Substitutions in a minibinder for SecB

The target is the protein-export protein SecB from Gammaproteobacteria.

Target sequence: MAEENQGAAGANQANQQQGARMGVQHVYLRDASFEAPNVLELDQSSGQPDVNLNLSQRSNQIDENRWEVVLSITVTSKQAGKTAFLCEVHYGGIFQFGGFTEQQLPYVINVLCPDVLFPYCRNQISSMVSAGGFYMPPLQPINFEAIFRQRLEQAQQEGDQNQQANGQDQSESAQAQQGSGQGDEAQSDADN

Starting binder sequence: QSSLKKLSLEFEFDLDDDAYTKEDVESPIRHAMRLFQYMLEQAEDDDEDYEPSLTVKIRFKDSN

Structure prediction before any mutation:
């Protein structure tokens, strides 16, 4: 699968008024794992599974106009207090940015980039869980803008009080419950 | 005062069709529109008129 990078002819607005540009050059699986540690011990009709998600992301600048953004999703499914499976994926993307202000760039990195990466994560997780012999409904959509706004509000509070907390900030991670329950629907509020 | 300035936002996504459905692109498109609306609101603080241009190009590539 040799795919040429063709969308990156980044036309900068050298003499233009205001122009911003974003593109994705490359999406790749950085790491993935699947474990089913109790497959022989689980009672298959012991009730509904309890599914939890943990989300995190990181970004780093590669060069003047390019960033890597990595979206990491960990899915843990439990039945009767025992782990049925644990699935973790890390998807990276190389994103090209141009023309964004410092105020705009955090939104692009923390909302738009994860939006692009999430379907890759969802698809990979579904494939691995199915290959493990388990069923899980597809991951519900994640509202990355809401996570970003919540993180901004918390950072402004902490920045006003102090920043000696050494950056121990868990607002980047989100936990959502994606189990099946009585009357469960894919769009029901799983508390994101 | 002067000629119309351009305010543009361009998004280019080359996406794999084995990972994406058409519904999967709704969120990034909505967020791109929201970002562009914010850019327009900031541009209104200038004394100039802007010609807006939002382009979102999404291509689904077959895996061969």
């Amino acid at each position: 699968m040799a795919e040429e990078n063709q969308g990156a002819a980044g036309a900068n607005q050298a003499n233009q008024q205001q122009g911003a540009r974003m593109g994705v050059q490359h999406v790749y699986l950085r790491d993935a794992s699947f474990e089913a540690p109790n497959v022989l011990e689980l009672d298959q009709s012991s009730g509904q599974p309890d599914v939890n998600l943990n989300l995190s992301q990181r970004s780093n600048q590669i060069d003047e106009n390019r960033w890597e953004v990595v979206l990491s999703i960990t899915v843990t499914s439990k039945q009767a207090g025992k782990t049925a499976f644990l699935c973790e994926v890390h998807y990276g993307g190389i994103f090209q940015f141009g023309g964004f202000t410092e105020q705009q760039l955090p939104y692009v990195i923390n909302v738009l980039c994860p939006d692009v990466l999430f379907p890759y994560c969802r698809n990979q997780i579904s494939s691995m869980v199915s290959a493990g012999g388990f069923y899980m409904p597809p991951l519900q959509p994640i509202n990355f803008e809401a996570i970003f706004r919540q993180r901004l509000e918390q950072a402004q509070q902490e920045g006003d009080q102090n920043q000696q907390a050494n950056g121990q900030d868990q607002s980047e991670s989100a936990q959502a419950q994606q189990g099946s329950g009585q009357g469960d629907e894919a769009q029901s509020d799983a508390d994101n | 005062q002067s000629s119309l300035k351009k305010l543009s936002l361009e998004f280019e996504f080359d996406l794999d069709d084995d990972a994406y459905t058409k519904e999967d692109v709704e969120s990034p498109i909505r967020h791109a529109m929201r970002l562009f609306q914010y850019m327009l609101e900031q541009a209104e603080d200038d004394d100039e008129d802007y010609e807006p241009s939002l382009t979102v190009k999404i291509r689904f590539k077959d895996s061969n």

All structures and binding effects described here come from computer prediction, not from laboratory measurement.

The first variant of the binder is p.Leu15Val + p.Ala32Asp. Leu15, on the first strand, grazes the target's Val116 and Tyr120, while Ala32, on the first helix, grazes its Leu112. Predicted affinity is compromised, so the parent sequence stays. No reliable binding arrangement emerges. A charge beside a leucine may be costly, though either substitution could be responsible.

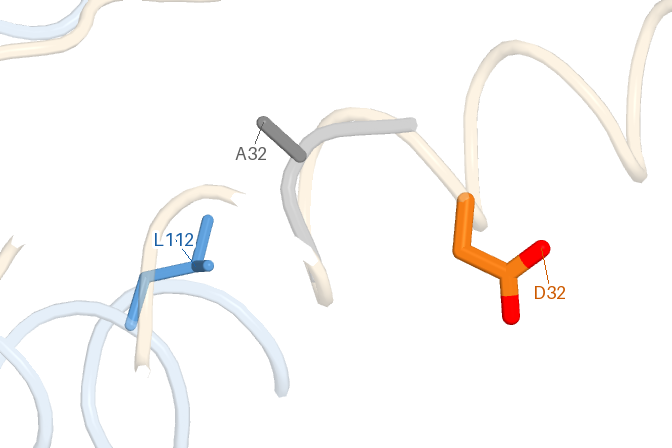
Binder p.Ala32Asp overlaid on the parent's pose near target Leu112, with the old side chain gray, the new one orange and target residues blue. Only one of the repeated predictions is pictured each time, with dashes for its possible hydrogen bonds; the text goes by what most predictions agree on, which may be fewer bonds.

In p.Ala19Arg + p.Leu35Tyr, the original loop alanine rests on SecB's Tyr120 and the helical leucine on its Tyr107. Due to this pair, the modelled interaction is undermined, and both are dropped. The binder's placement becomes uncertain. Both replacements are larger and more polar, which may suit these aromatic contacts poorly.

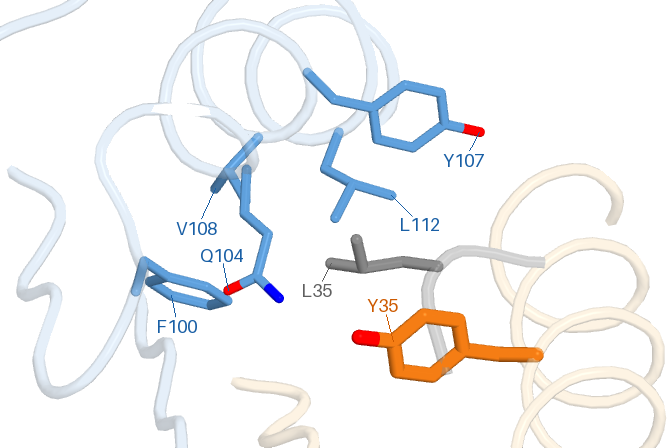
Binder p.Leu35Tyr overlaid on the parent's pose, with target Phe100, Tyr107 and Leu112.

Next comes p.Lys5Leu + p.Phe11Val, both on the strand. Lys5 has no lasting partner, whereas Phe11 lies against the target's Met22 and Leu112. Predicted binding worsens, and the parent sequence is kept. Without a dependable model of the complex, contacts cannot explain why.

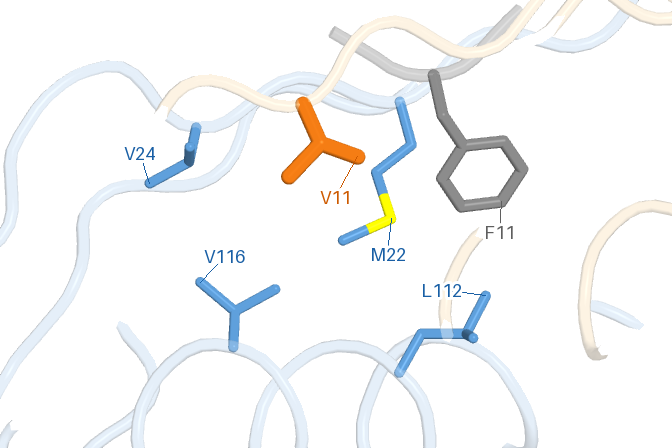
Binder p.Phe11Val overlaid on the parent's pose, with target Met22, Val24, Leu112 and Val116.

The variant p.Leu9Ile + p.Phe13Leu also alters the strand, where Leu9 meets SecB's Ala20 and Phe100, and Phe13 meets its Met22, Val24 and Val116. The pair is expected to weaken the complex and is set aside. Docking is unresolved. Both positions remain hydrophobic, so shape may matter at one or both.

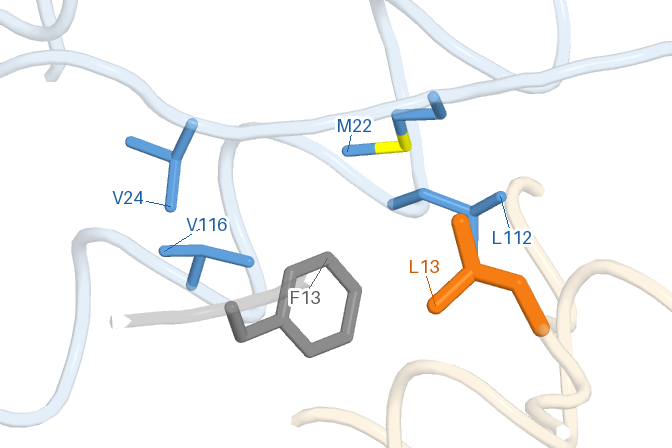
Binder p.Phe13Leu overlaid on the parent's pose, with target Met22, Val24 and Val116.

With p.Leu7Met + p.Leu35Met, methionines replace a strand leucine that brushes target Gln18 and the helical leucine against target Tyr107. Carrying these, the binder is predicted to bind less well than the parent sequence, which stays. Again the complex is poorly defined. Methionine's flexibility could be a cost at either site.

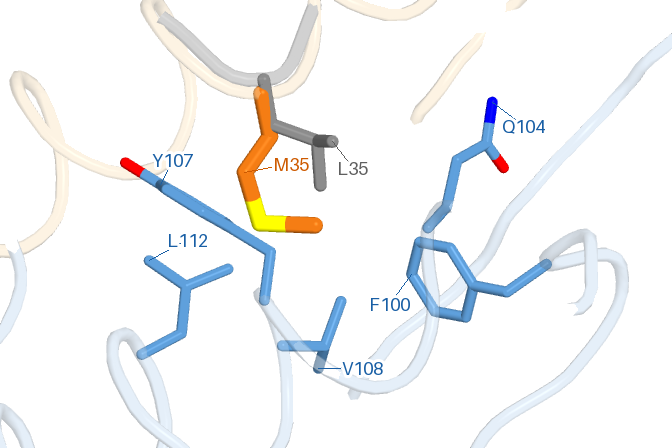
Binder p.Leu35Met overlaid on the parent's pose, with target Phe100, Tyr107 and Leu112.

Now p.Phe11Val is tried alone, removing the ring that lies against SecB's Met22 and Leu112. Predicted affinity improves, and this becomes the parent sequence. Val11 keeps only the Met22 contact, but the binder's helix gains others: Leu35 reaches target Phe100, while Tyr38 touches target Gln104 and Gln42 hydrogen-bonds to it. The smaller, strand-friendly valine may let the helix settle more closely. The earlier loss therefore seems to stem from p.Lys5Leu or from the combination.

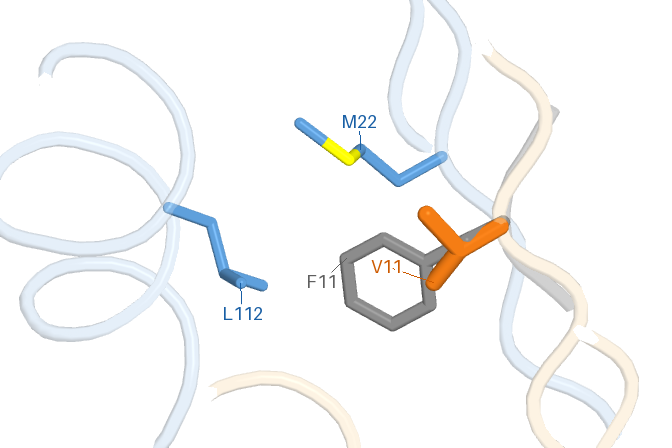
Binder p.Phe11Val with target Met22 and Leu112.

The substitution p.Pro28Ile replaces a helical proline that sits against the target's Asp115. The computed interaction is undermined, leaving the parent sequence in place. Isoleucine normally suits a helix better than proline, but here no trustworthy arrangement forms to show what goes amiss.

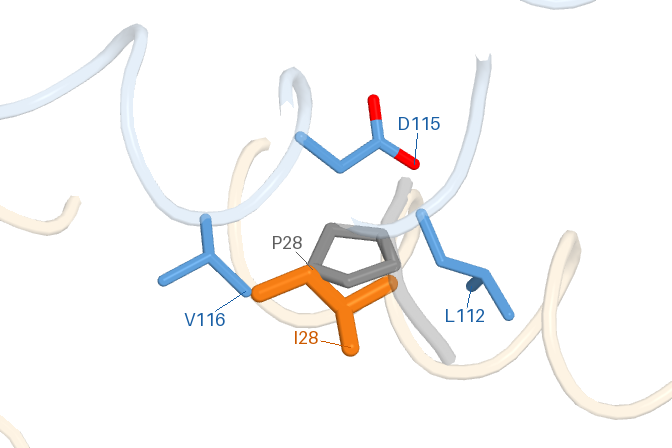
Binder p.Pro28Ile with target Leu112, Asp115 and Val116.

In p.Lys6Arg + p.Leu35Ala, the strand lysine skims SecB's Gln18, and the leucine now contacts its Phe100 and Tyr107. Modelled binding worsens, and neither is kept. Arg6 still only skims Gln18. Ala35 touches target Tyr107 and Leu112 but loses Phe100, and the binder's Tyr38 shifts from target Gln104 to Tyr107. Alanine may be too short to span the two aromatic rings, although its effect is not isolated.

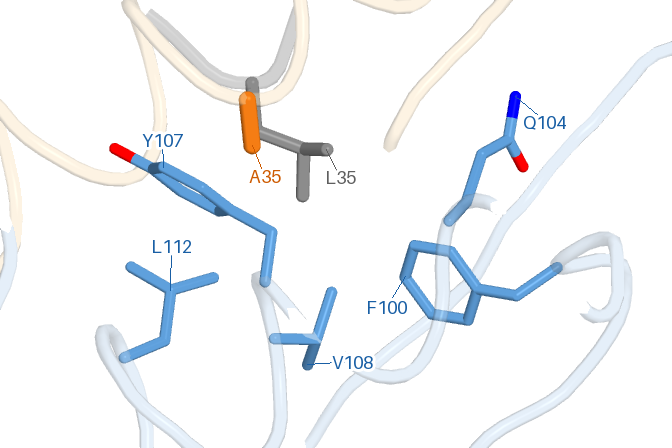
Binder p.Leu35Ala with target Phe100, Tyr107 and Leu112.

The variant p.Leu7Gly + p.Ala32Gly removes side chains that lightly touch the target, Leu7 at Gln17 and Gln18, and Ala32 at Leu112. It is expected to weaken the complex greatly and is discarded. No credible docking remains. Because glycine loosens both strands and helices, the damage may lie in the binder's own fold.

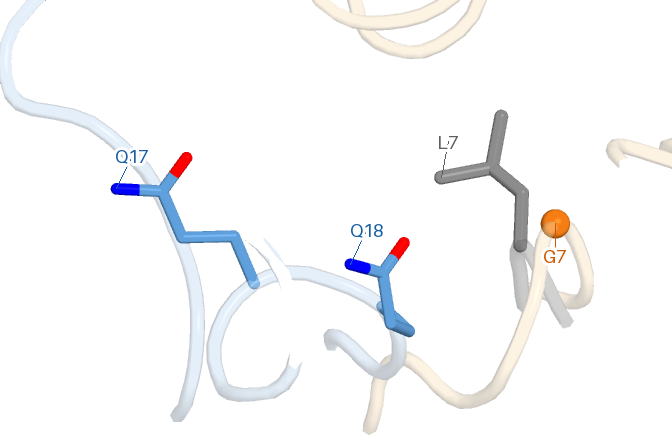
Binder p.Leu7Gly overlaid on the parent's pose, with target Gln17 and Gln18.

Next, p.Lys6Asp + p.Pro28Ile changes the lysine near SecB's Gln18 and the proline against its Asp115. Carrying both, the binder improves in predicted binding and becomes the parent sequence. Asp6 leans on target Gln17 and forms a backbone hydrogen bond with Gln18, while Ile28 touches both Asp115 and Val116. The binder's Ala19 gains a backbone hydrogen bond to target Arg122, though its Asp16 loses a hydrogen bond to Tyr120. Since p.Pro28Ile lost on its own, the gain seems to need Asp6, perhaps through longer strand pairing, but Asp6 is never tested alone.

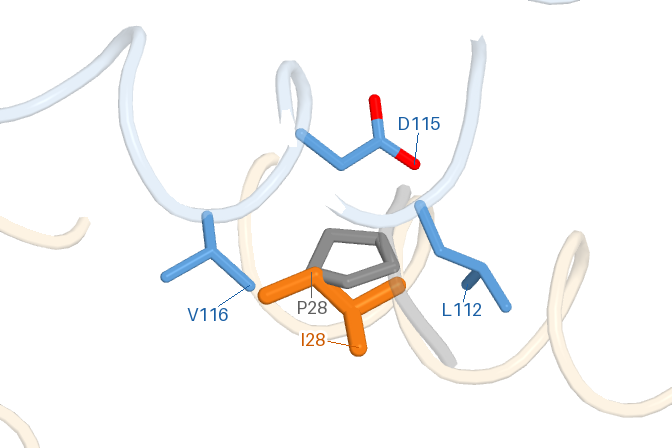
Binder p.Pro28Ile with target Leu112, Asp115 and Val116.

In p.Glu23Leu + p.Met39Phe, both on the helix, the glutamate contacts target Pro141 and the methionine contacts target Ala20 and Gln104. Predicted affinity is severely compromised, so the parent sequence stands. Leu23 largely lets go of Pro141, while Phe39 keeps methionine's partners and adds target Phe100. The contacts hardly explain so large a loss, though a rigid ring might crowd this spot.

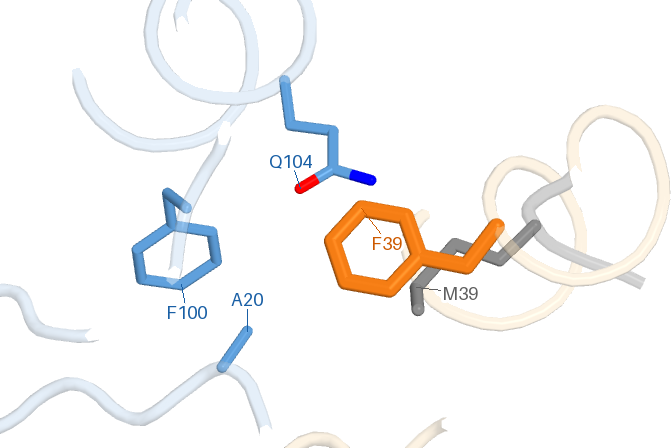
Binder p.Met39Phe with target Ala20, Phe100 and Gln104.

The variant p.Leu4Ser + p.Ala19Ile changes two loop residues. Leu4 has no consistent partner, while Ala19 touches SecB's Pro119 and Tyr120 and makes the backbone hydrogen bond to Arg122. The modelled interaction is reinforced, and both substitutions carry forward. Ile19 keeps those contacts and adds target Asn123, Ser4 finds no steady partner, and the binder's Val11 loses target Met22. Isoleucine plausibly covers the proline and tyrosine rings better, without the charge of the earlier arginine, but removing a possibly exposed leucine could also help.

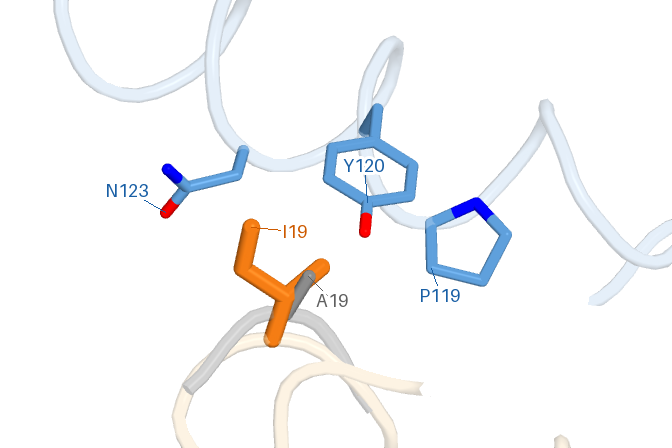
Binder p.Ala19Ile with target Pro119, Tyr120 and Asn123.

With p.Ser8Gln + p.Asp14Phe, the strand changes at a serine whose backbone pairs with target Ala20 and an aspartate with no regular contact. Predicted binding holds about level, and the parent sequence is retained. Gln8 adds a backbone hydrogen bond to target Gln18, Val11 regains target Met22, and Phe14 stays unengaged. Pairing through the backbone probably leaves some freedom of side chain at position 8.

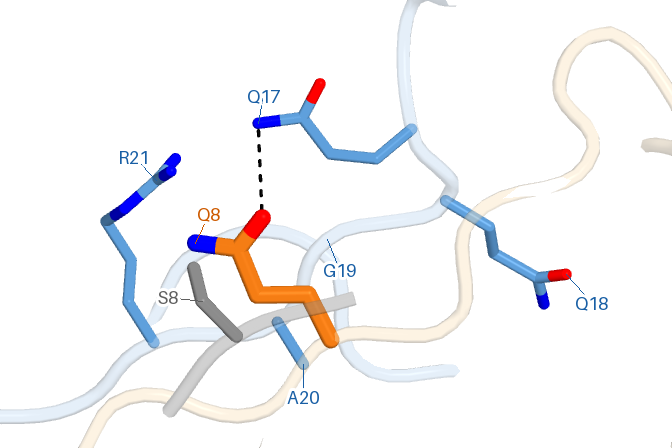
Binder p.Ser8Gln with target Gln18, Ala20 and Arg21.

The pair p.Ala32Leu + p.Asp46Gln replaces the alanine grazing SecB's Leu112 and a helical aspartate without a steady partner. It is expected to leave the complex essentially unchanged and is not adopted. Leu32 makes fuller contact with Leu112, Gln46 remains free, and the binder's Gln42 loses a hydrogen bond to target Gln103. Position 32 apparently has room for a larger nonpolar residue, with no evident benefit.

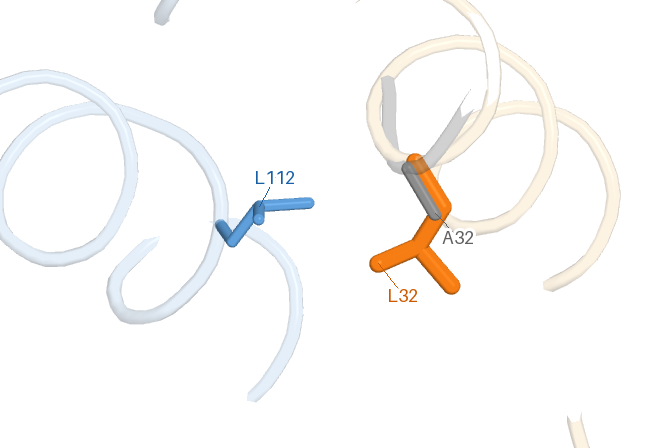
Binder p.Ala32Leu with target Leu112.

In p.Lys5Met + p.Tyr38Phe, the lysine has no lasting contact, and the helical tyrosine only brushes target Gln103 and Gln104. Carrying these, the binder is predicted to bind about as well as the parent sequence, which stays. Met5 reaches target Asn15, Phe38 rests on Gln104, and the binder's His31 picks up target Leu112. These additions bring no net gain, and the tyrosine hydroxyl appears dispensable.

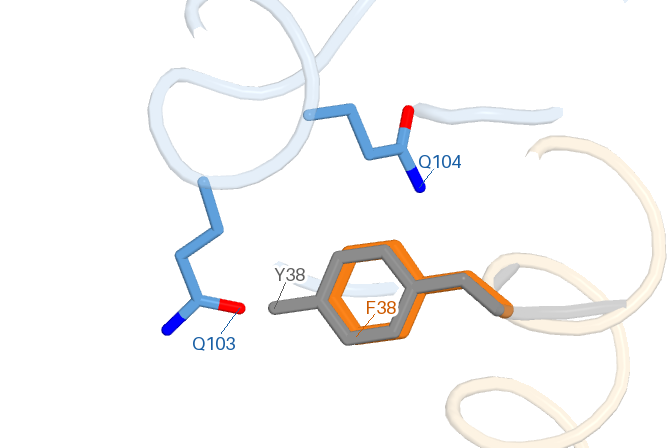
Binder p.Tyr38Phe with target Gln103 and Gln104.

The variant p.Phe13Leu + p.Tyr20Phe trims two aromatic residues. Phe13 contacts SecB's Met22, Val24 and Val116, while the loop residue Tyr20 lies against its Val116, Pro119 and Tyr120 and hydrogen-bonds to the Val116 backbone. Predicted affinity improves, and both are adopted. Leu13 gives up Met22, and Phe20 keeps all three neighbors without the hydrogen bond. The binder's Asp16 gains contact with target Tyr120, while its Gln42 loses the bond to Gln103. Slimmer nonpolar residues may fit better together around Val116, though neither can take sole credit. The earlier loss with p.Phe13Leu may reflect p.Leu9Ile or the different parent sequence.

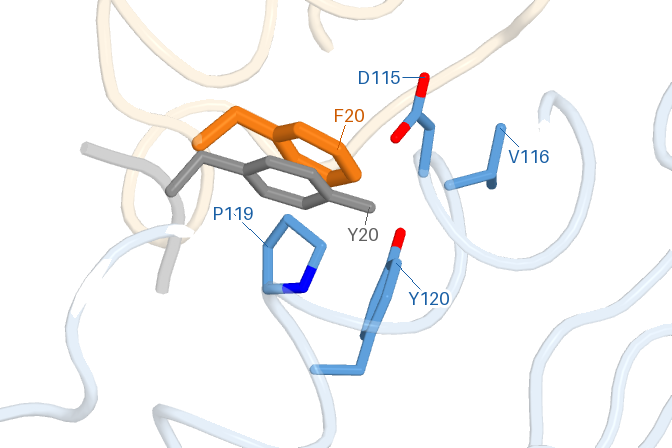
Binder p.Tyr20Phe with target Val116, Pro119 and Tyr120.

This last variant is the best overall, with a confidently modelled interface and far better predicted binding than the start. It carries p.Leu4Ser + p.Lys6Asp + p.Phe11Val + p.Phe13Leu + p.Ala19Ile + p.Tyr20Phe + p.Pro28Ile.

Final binder sequence: QSSSKDLSLEVELDLDDDIFTKEDVESIIRHAMRLFQYMLEQAEDDDEDYEPSLTVKIRFKDSN

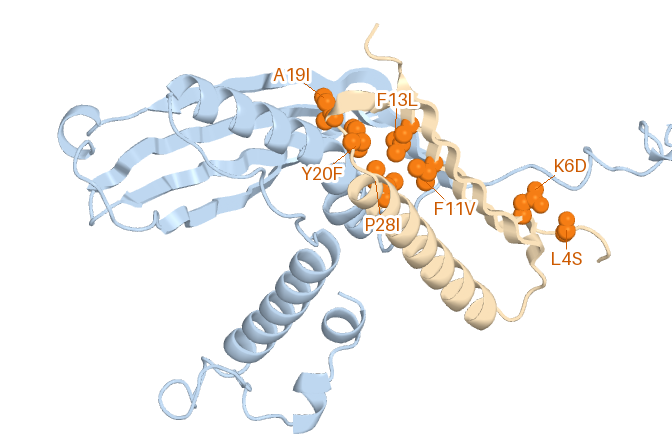
The final complex, with the target pale blue, the binder pale orange and side chains that differ from the start as orange spheres.

Against SecB, the predictions favor a strand that pairs with target Ala20 and Met22 through the backbone of binder positions 8, 10 and 12. Its nonpolar side chains do well at moderate size: Leu9 against target Ala20 and Phe100, a compact Val11, and Leu13 against target Val24 and Val116. In the loop, hydrophobic Ile19 and Phe20 cover target Pro119 and Tyr120. Ile28 is favored only alongside Asp6, and Leu13 alongside Phe20, so these are best kept as pairs.

On the helix, the favored design keeps Leu35 against target Phe100 and Tyr107, with Tyr38, Met39 and Gln42 around target Gln104. Its polar anchors, never varied here, are salt bridges from Asp24 to target Arg122 and from Arg34 to target Glu145, and hydrogen bonds from Ser27 and His31 to target Asp115. His31 also lies against target Tyr107, Val111 and Leu112.

The predictions disfavor variants that replace Leu35, put a charge at 19 or 32, place glycines at 7 and 32, or combine Leu23 with Phe39, though all that evidence comes from paired substitutions. They also give little reason to add bulk merely to make more contacts.